# A nanobody against an Immunity protein 35 domain

The nanobody covered a patch on an Immunity protein 35 domain-containing protein from Amycolatopsis sp. CA-230715. That surface comprised a helix bearing hydrophobic side chains and an arginine, a short strand with the loop leading into it, and a separate arginine-bearing loop. All structures and outcomes described here were computed, and none was measured in an experiment.

Target sequence: MLIEKCSRYYRDTLTDFTEGTRMTTEELDDLARAAVDNKPRMFSIYGTLRRYPEEPVIGWGMEFPDGDGTIFRFLGSSGIHTSESPERVFKLQQVIADVDFTWL

Starting nanobody, 118 residues: EVQLQESGGGLVQAGGSLRLSCAASGSLSNVYYQGWYRQAPGKQREVVAVIDGDGIGYYVDSVKGRFTISRDNAKNTVYLQMNSLKPEDTAVYYCNVEFDSPLGTEEWGKGTLVTVSS

Predicted starting complex, target first:
């Protein structure tokens, strides 16, 4: 599948990709369709902190297709959590906070 | 680059205690959480305990009151004190660091076996 080749489009420097073969119009059209067909699935985790139960928290994440990983971020947080799955993110956050999960 | 090494596992009788250690080699910066996970035979790896940047520990219900996570920043080491051990605590225990970074990377140790016999 074309999506499996996308990781080779890698910026390892301000390299001169000008030496490479350009993608055809057909290949670019296929990539555009793949972006739609393989878009990450979004979810939210929300609730209250166990340490401060009066404090609401909410965050959003994305599950990438074909087991390609998961990212999640609480609103207002400086960083991003990564995980192999939304279930793993949720189980970790449940230990720290009193939260629920929903697909968007 | 950070590498994690667990130690302190072994064979113990039910009701006994063990203390696991997780030493980090290299610089730890921008750490969200450090924690302990375990994997019993035929099961998925599951979170056991997590310590946050303020040193507050969090636990799954099955170990709450029996296990204590702590951190010694001077030694770059996280501990798991396991008391009142039960046969169902038998597993390989892994330590983990989750980094607060745009790439969201994490590191795992290689694991240490804990066997609790009845």

Numbering runs sequentially along each chain and follows no antibody scheme. In the starting model, the binder's Tyr33, Val47, Val50 and Tyr58 covered the target helix around Leu92, Val95 and Ile96, while binder Glu106 paired with target Arg88. CDR2 met target Arg51, and CDR1 and CDR3 reached target Ser77 to Thr82. Each trial was built on, and compared with, the baseline, meaning the best design up to that point.

## The strand and the helix face

Trial 1 changed Ile56 to Trp, Leu103 to Trp and Gly104 to Leu, and the predicted affinity fell sharply. Binder Ile56 had rested on target Arg51, Leu103 had grazed target Thr82, and the Gly104 backbone had hydrogen-bonded to that threonine. The variant could not be placed reliably on the target, so the cause stayed unclear.

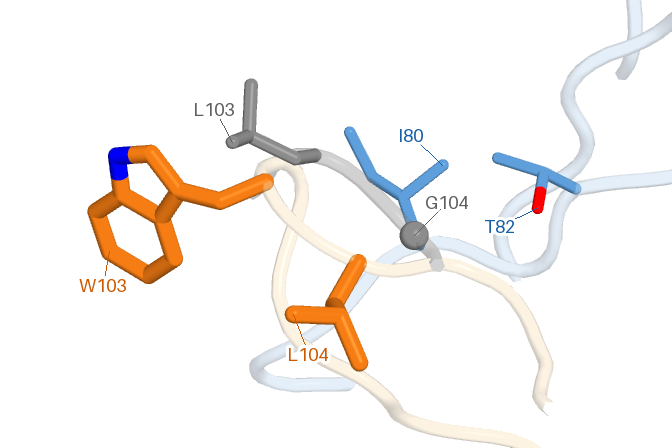
Leu103 to Trp and Gly104 to Leu, overlaid on the earlier pose near target Ile80 and Thr82, with old side chains gray, new ones orange and target residues blue. The close-ups each come from a single predicted structure, whose polar contacts are dashed; the text counts only contacts that most of the models share.

After Val50 to Trp, Tyr58 to Trp and Ser101 to Gly in trial 2, the binder showed a large loss in predicted affinity. No dependable pose emerged. Binder Val50 and Tyr58 had together covered target Leu92, Val95 and Ile96, whereas Ser101 had only brushed target Ile80. Two bulky indole rings may have crowded the helix face.

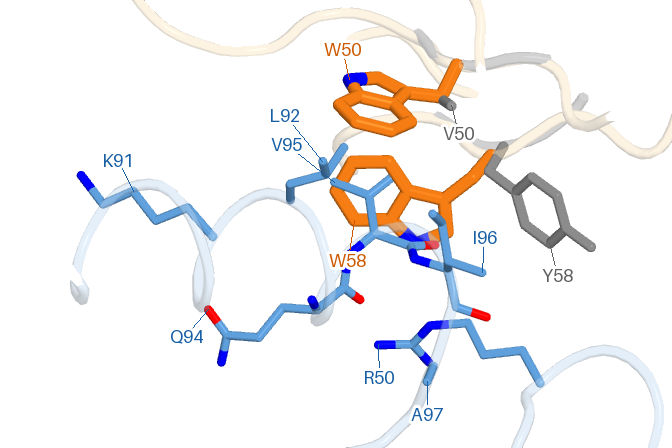
Tyr58 to Trp and Val50 to Trp, overlaid on the earlier pose near target Leu92, Val95 and Ile96.

Trial 3 combined Asn96 to Trp, Pro102 to Glu and Gly104 to Leu, and one would expect this variant to bind more tightly than the baseline. Binder Asn96 had hardly reached target Arg88, but Trp96 lay against target Leu92, a plausible gain in buried hydrophobic surface. Positions 102 and 104 made no lasting contact, although binder Thr105 now packed against target Thr82. All three changes were carried forward.

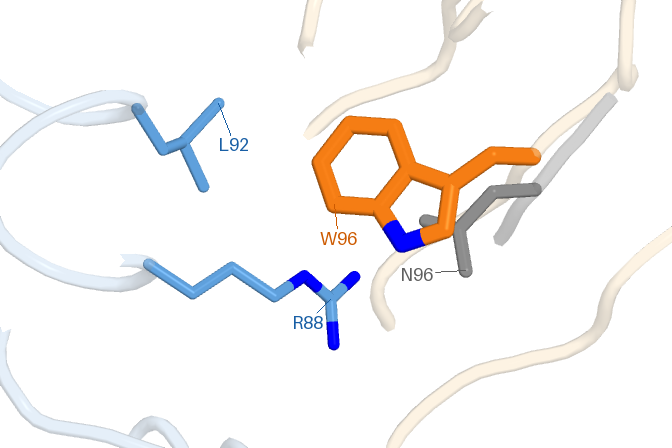
Asn96 to Trp beside target Arg88 and Leu92.

With Tyr33 to Pro, Ile56 to Leu and Tyr58 to Asp introduced in trial 4, the computed affinity dropped steeply. Binder Tyr33 had contacted target His81 and Ile96, Ile56 had met target Arg51, and Tyr58 had covered target Val95 and Ile96. The variant found no trustworthy placement, perhaps because it lost two rings and brought a charge to a hydrophobic patch.

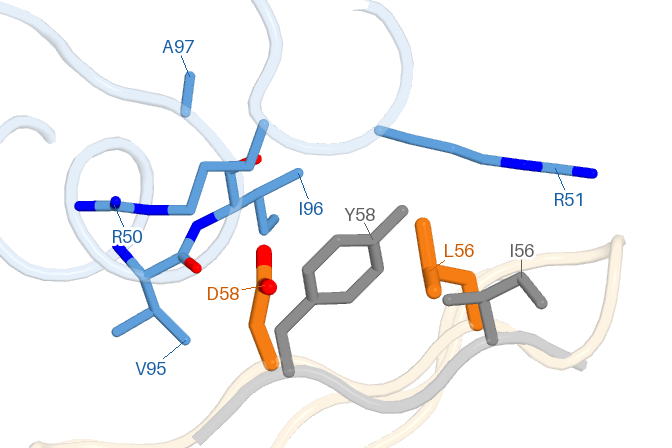
Tyr58 to Asp and Ile56 to Leu, overlaid on the earlier pose near target Arg51, Val95 and Ile96.

## CDR1 and the loop before the strand

After Tyr32 to Arg, Tyr58 to Phe and Glu106 to Leu in trial 5, predicted affinity was far below the baseline. The pose was again uncertain. Binder Tyr32 had packed against target Gly79 and His81 and hydrogen-bonded to the Gly79 backbone. Phe58 preserved a ring for the helix, but Leu106 could not replace the salt bridge to target Arg88, one possible source of the loss.

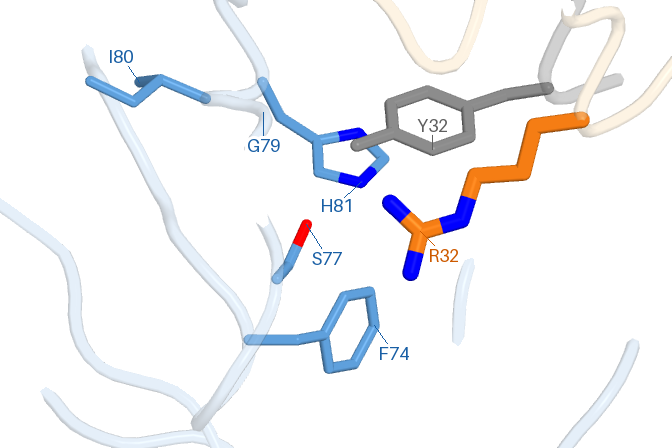
Tyr32 to Arg near target Gly79, Ile80 and His81.

The trial 6 variant, with Tyr32 to Phe, Ile56 to Phe and Thr105 to Arg, was expected to bind about as tightly as the baseline. Binder Phe32 lacked the hydrogen bond but lay along target Gly79, Ile80 and His81, and Phe56 still met target Arg51. Arg105 kept the packing on target Thr82 without threonine's hydrogen bond. Binder Tyr33 gained target Leu92, while Val47 lost it and Trp108 left target Arg88. Gains and losses may have cancelled, and the baseline was retained.

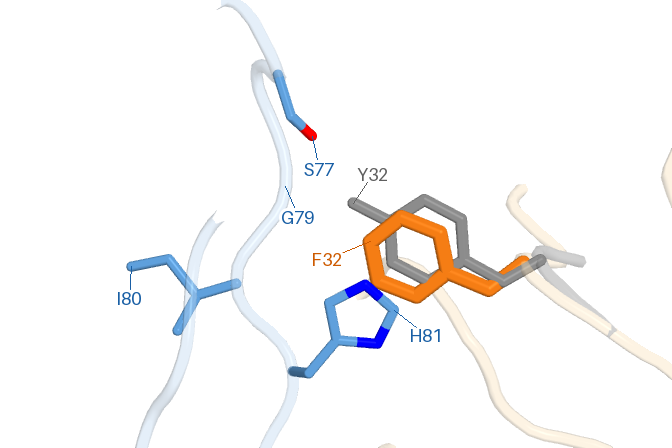
Tyr32 to Phe beside target Gly79, Ile80 and His81.

With Tyr32 to Ile, Tyr33 to Leu and Glu106 to Pro in trial 7, the modelled affinity fell a long way. No convincing complex formed. The changes removed both CDR1 rings that had touched target His81, along with the charge paired with target Arg88, and any of these could have mattered.

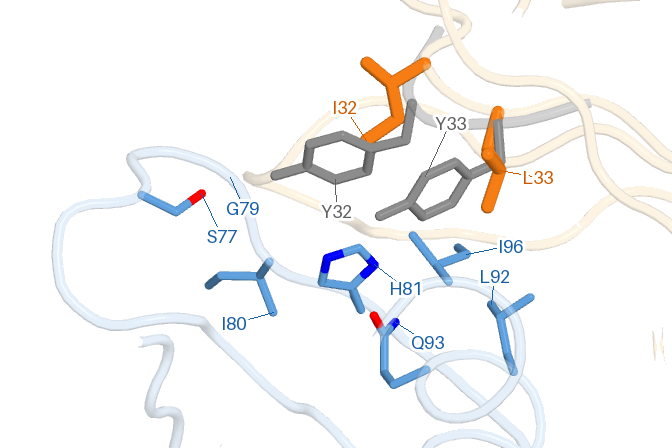
Tyr32 to Ile and Tyr33 to Leu, overlaid on the earlier pose near target Gly79, His81 and Ile96.

## CDR2 and the arginine loop

After Asp52 to Glu, Ile56 to Trp and Leu103 to Trp in trial 8, the binder showed a gain in predicted affinity. Binder Asp52 had only skimmed target Arg51 in this baseline, and the longer Glu52 formed a salt bridge with it. Trp56 lay against the same arginine, a natural partner for an aromatic face. Trp103 reached target Ile80 and Thr82, where leucine had made no lasting contact, and binder Tyr33 gained target Leu92.

All three changes entered the baseline. It now contained every change from trial 1, which suggested that their value depended on the surrounding residues.

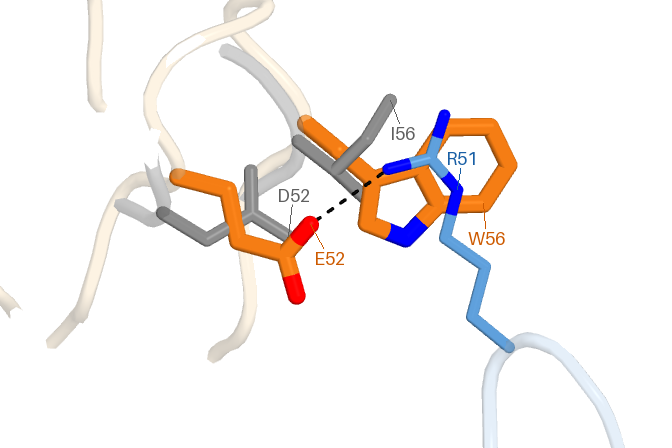
Ile56 to Trp and Asp52 to Glu around target Arg51.

Trial 9 brought Tyr32 to Leu, Trp56 to Glu and Glu98 to Ile, a combination expected to bind far more weakly. Binder Leu32 scarcely reached target His81, and Ile98 replaced a hydrogen bond to it with packing. Glu56 touched target Arg51 without forming a salt bridge, so opposite charge alone did not ensure pairing. Binder Tyr33 lost target His81 and Leu92, and Tyr37 lost a hydrogen bond to target Arg88.

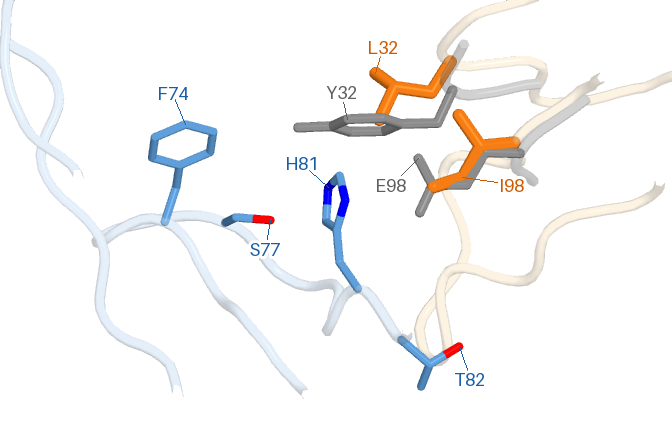
Tyr32 to Leu and Glu98 to Ile near target His81 and Thr82.

With Glu52 to Tyr, Tyr58 to Ala and Ser101 to Leu in trial 10, the predicted affinity declined sharply. Binder Tyr52 packed against target Ile96 in place of the Arg51 salt bridge, and the small Ala58 kept target Val95 but lost Ile96. Position 101 remained marginal, so the missing charge pair and thinner helix cover seemed the likelier causes.

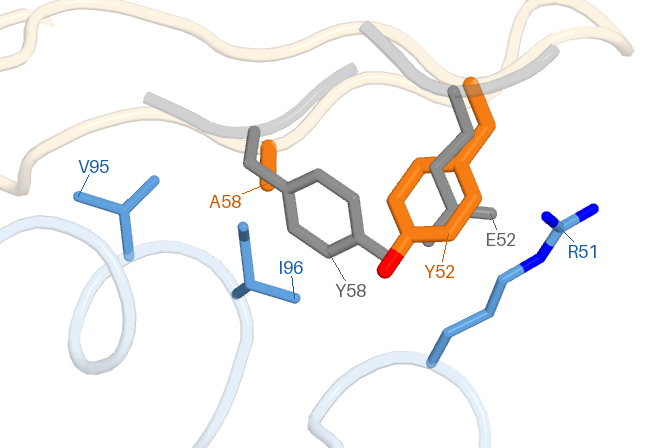
Tyr58 to Ala and Glu52 to Tyr near target Arg51, Val95 and Ile96.

## CDR3 along the strand, and the flanking arginines

After Asp54 to Glu, Leu104 to Asp and Glu106 to Tyr in trial 11, the computed loss in affinity was large. Binder positions 52 and 54 both lost their salt bridges to target Arg51, and Tyr106 traded target Arg88 for Thr82. Leu104 had by now settled along target Gly79, Ile80 and His81, whereas Asp104 packed only against Ile80 and hydrogen-bonded to the His81 backbone. New hydrogen bonds from binder Tyr32 and Asp100 to the adjoining loop apparently could not compensate.

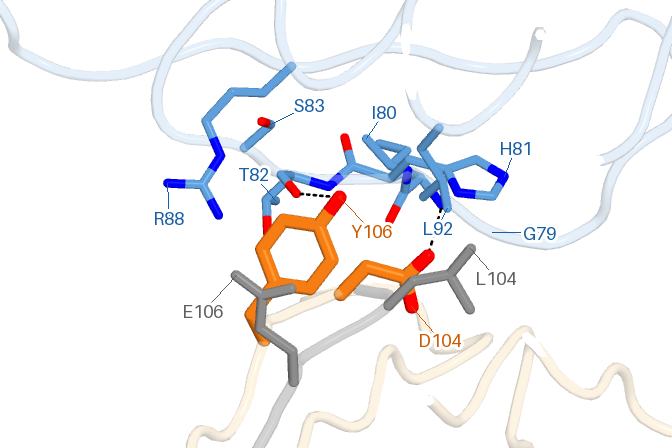
Leu104 to Asp and Glu106 to Tyr near target Ile80, His81, Thr82 and Arg88.

One would expect the trial 12 variant, carrying Asp54 to Ala, Trp96 to Tyr and Leu104 to Val, to bind much more weakly. Binder Val104 kept leucine's contacts and added a backbone hydrogen bond to target Thr82. Suspicion therefore fell on Ala54, which could not pair with target Arg51, and the smaller Tyr96, which only grazed target Leu92. Binder Tyr37 also lost its bond to target Arg88.

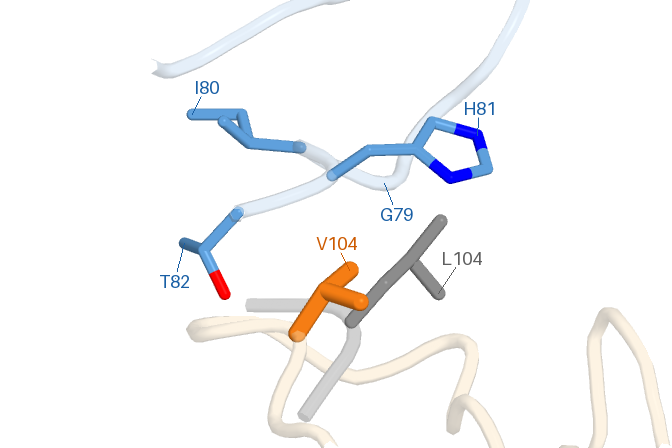
Leu104 to Val along target Gly79, Ile80, His81 and Thr82.

With Tyr32 to Ser, Asp54 to Arg and Leu104 to Tyr in trial 13, modelled affinity plunged. Binder Tyr104 preserved the contacts along the strand, but Ser32 and Tyr33 both lost target His81. Arg54 put a positive charge where an acid had met target Arg51, and the salt bridges from binder positions 52 and 54 disappeared, consistent with repulsion.

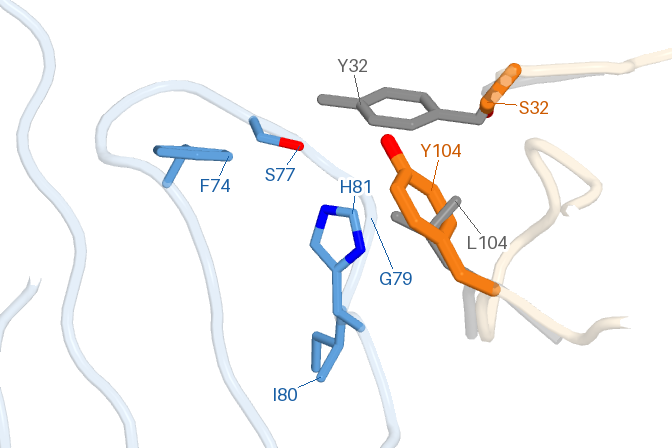
Leu104 to Tyr and Tyr32 to Ser near target Gly79, Ile80 and His81.

After Trp96 to Asn, Trp103 to Gly and Leu104 to Gly in trial 14, the binder showed a heavy predicted loss in affinity. Binder Asn96 no longer reached target Leu92, Gly103 left target Ile80 and Thr82, and Gly104 merely brushed Thr82. Stripping three hydrophobic side chains probably reduced the buried surface, and two glycines may have loosened the loop.

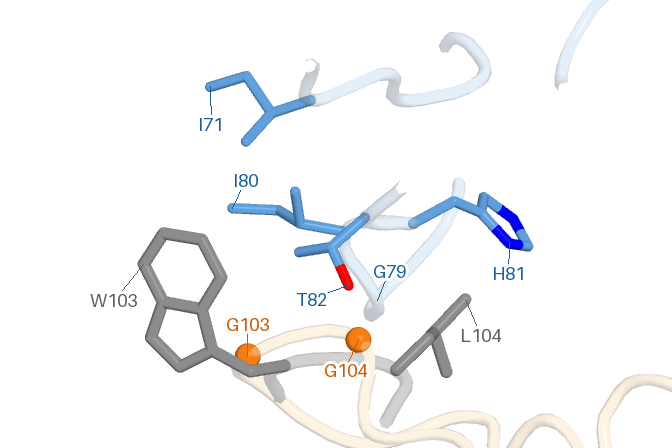
Leu104 to Gly and Trp103 to Gly near target Gly79, Ile80, His81 and Thr82.

## The histidine, the helix and the CDR3 tip

The trial 15 variant, with Gly53 to Pro, Tyr59 to His and Glu98 to Gln, was expected to bind more tightly. Binder Gln98 kept the hydrogen bond to target His81, position 53 stayed out of contact, and position 59 still just grazed target Val95. Binder Tyr32 and Tyr33 even lost some packing. The contacts did not explain the gain, though proline may have stiffened CDR2. All three changes joined the baseline.

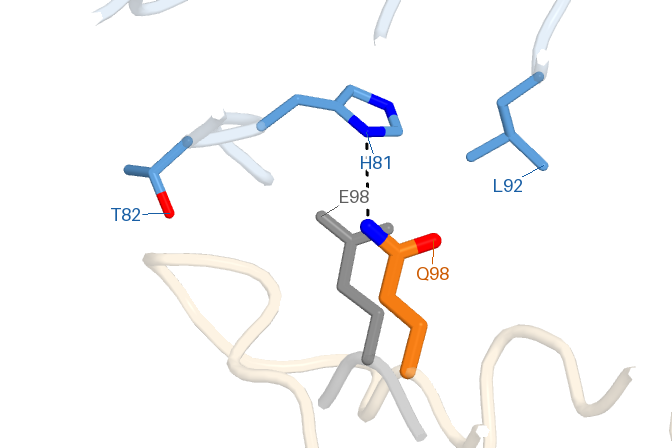
Glu98 to Gln near target His81, Thr82 and Leu92.

With Tyr32 to Leu, Val50 to Phe and Trp96 to Gln in trial 16, the predicted affinity fell steeply. Binder Leu32 made no lasting contact, Phe50 touched target Leu92 and Val95 in place of Val95 and Ile96, and the polar Gln96 lost Leu92. Binder Arg45 gained a backbone hydrogen bond to target Arg88, but Tyr37, Gln98 and Trp103 each lost a contact, suggesting a wider disturbance.

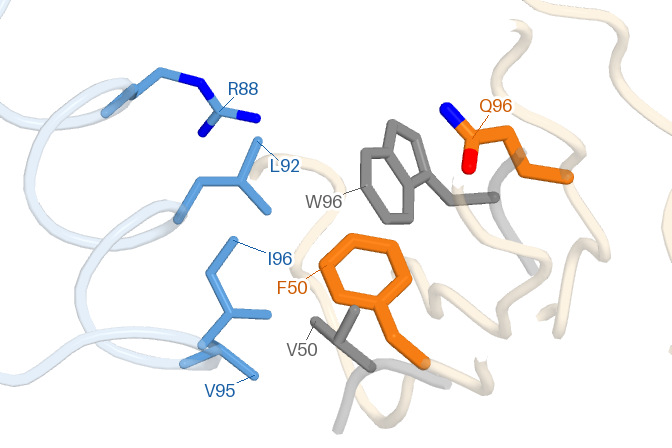
Val50 to Phe and Trp96 to Gln near target Arg88, Leu92, Val95 and Ile96.

After Asp54 to Ala, Glu102 to Pro and Glu106 to Asp in trial 17, computed affinity lay far below the baseline. Binder Ala54 lost target Arg51, and Asp106 lost target Arg88, perhaps being too short. Glu102 had by now formed a backbone hydrogen bond with target Ile80, while proline, which has no amide hydrogen, only packed there. Binder Trp103 left the strand, although Tyr33 gained helix contacts.

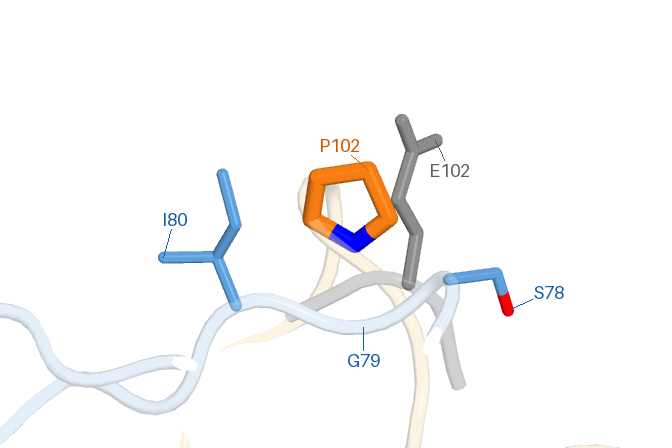
Glu102 to Pro beside target Ser78, Gly79 and Ile80.

One would expect Tyr58 to Gly, Glu102 to Gln and Leu104 to Glu, in trial 18, to weaken binding. Binder Gly58 retained only a slight touch on target Val95, Gln102 and Glu104 made no lasting contact, and the pose shifted. Binder Tyr32 gained bonds to the backbone of target Gly79 and Ile80, but Gln98 and Trp103 lost the strand. Reduced hydrophobic cover may have let the binder slide.

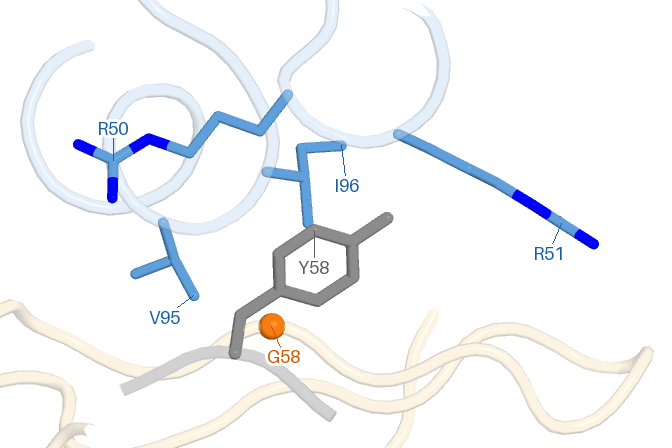
Tyr58 to Gly near target Val95 and Ile96.

With Trp56 to Ile, Glu102 to Pro and Trp103 to Thr in trial 19, the predicted affinity fell. Binder Ile56 still met target Arg51, but Pro102 and Thr103 lost touch with the target. Leu104 left target Gly79 and Ile80, and Gln98 lost its bond to target His81. New contacts from binder Tyr32 and Thr105 seemingly did not offset this loosening of CDR3.

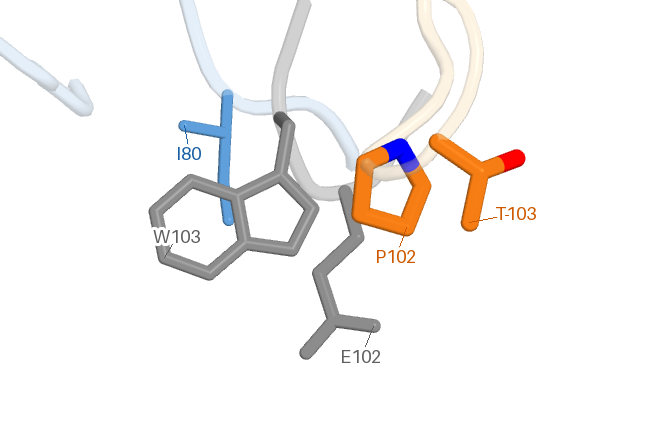
Glu102 to Pro and Trp103 to Thr near target Ile80, with the old binder overlaid on the new pose.

## The interface as a whole

The best design came from trial 15 and included the changes from trials 3 and 8. It was predicted to bind far better than the starting nanobody, with moderate confidence in its modelled interface.

Final sequence: EVQLQESGGGLVQAGGSLRLSCAASGSLSNVYYQGWYRQAPGKQREVVAVIEPDGWGYHVDSVKGRFTISRDNAKNTVYLQMNSLKPEDTAVYYCWVQFDSEWLTEEWGKGTLVTVSS

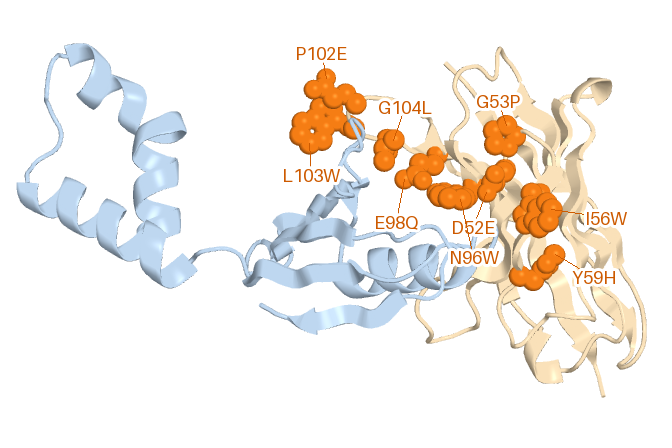
The final complex, with the target pale blue, the binder pale orange and side chains that differ from the start as orange spheres.

Because changes always came in groups, the preferences at individual positions remained inferences. Over the target helix, the predictions favored hydrophobic cover: binder Trp96 on Leu92, with Tyr33, Val47, Val50 and Tyr58 spread across Leu92, Val95 and Ile96. Along target Gly79 to Thr82, they favored bulky hydrophobic side chains at binder positions 103 and 104, a backbone hydrogen bond from position 102, and a hydrogen-bonding partner for His81, such as Gln98.

At both target arginines, the predictions favored acids of suitable reach beside aromatic rings. Binder Glu52, Asp54 and Trp56 surrounded Arg51, while Glu106, Tyr37 and Trp108 met Arg88. The predictions argued against removing or resizing the acids at binder positions 54 and 106, enlarging Val50, shrinking the side chains at 58, 96 and 103, or placing an acid at 104.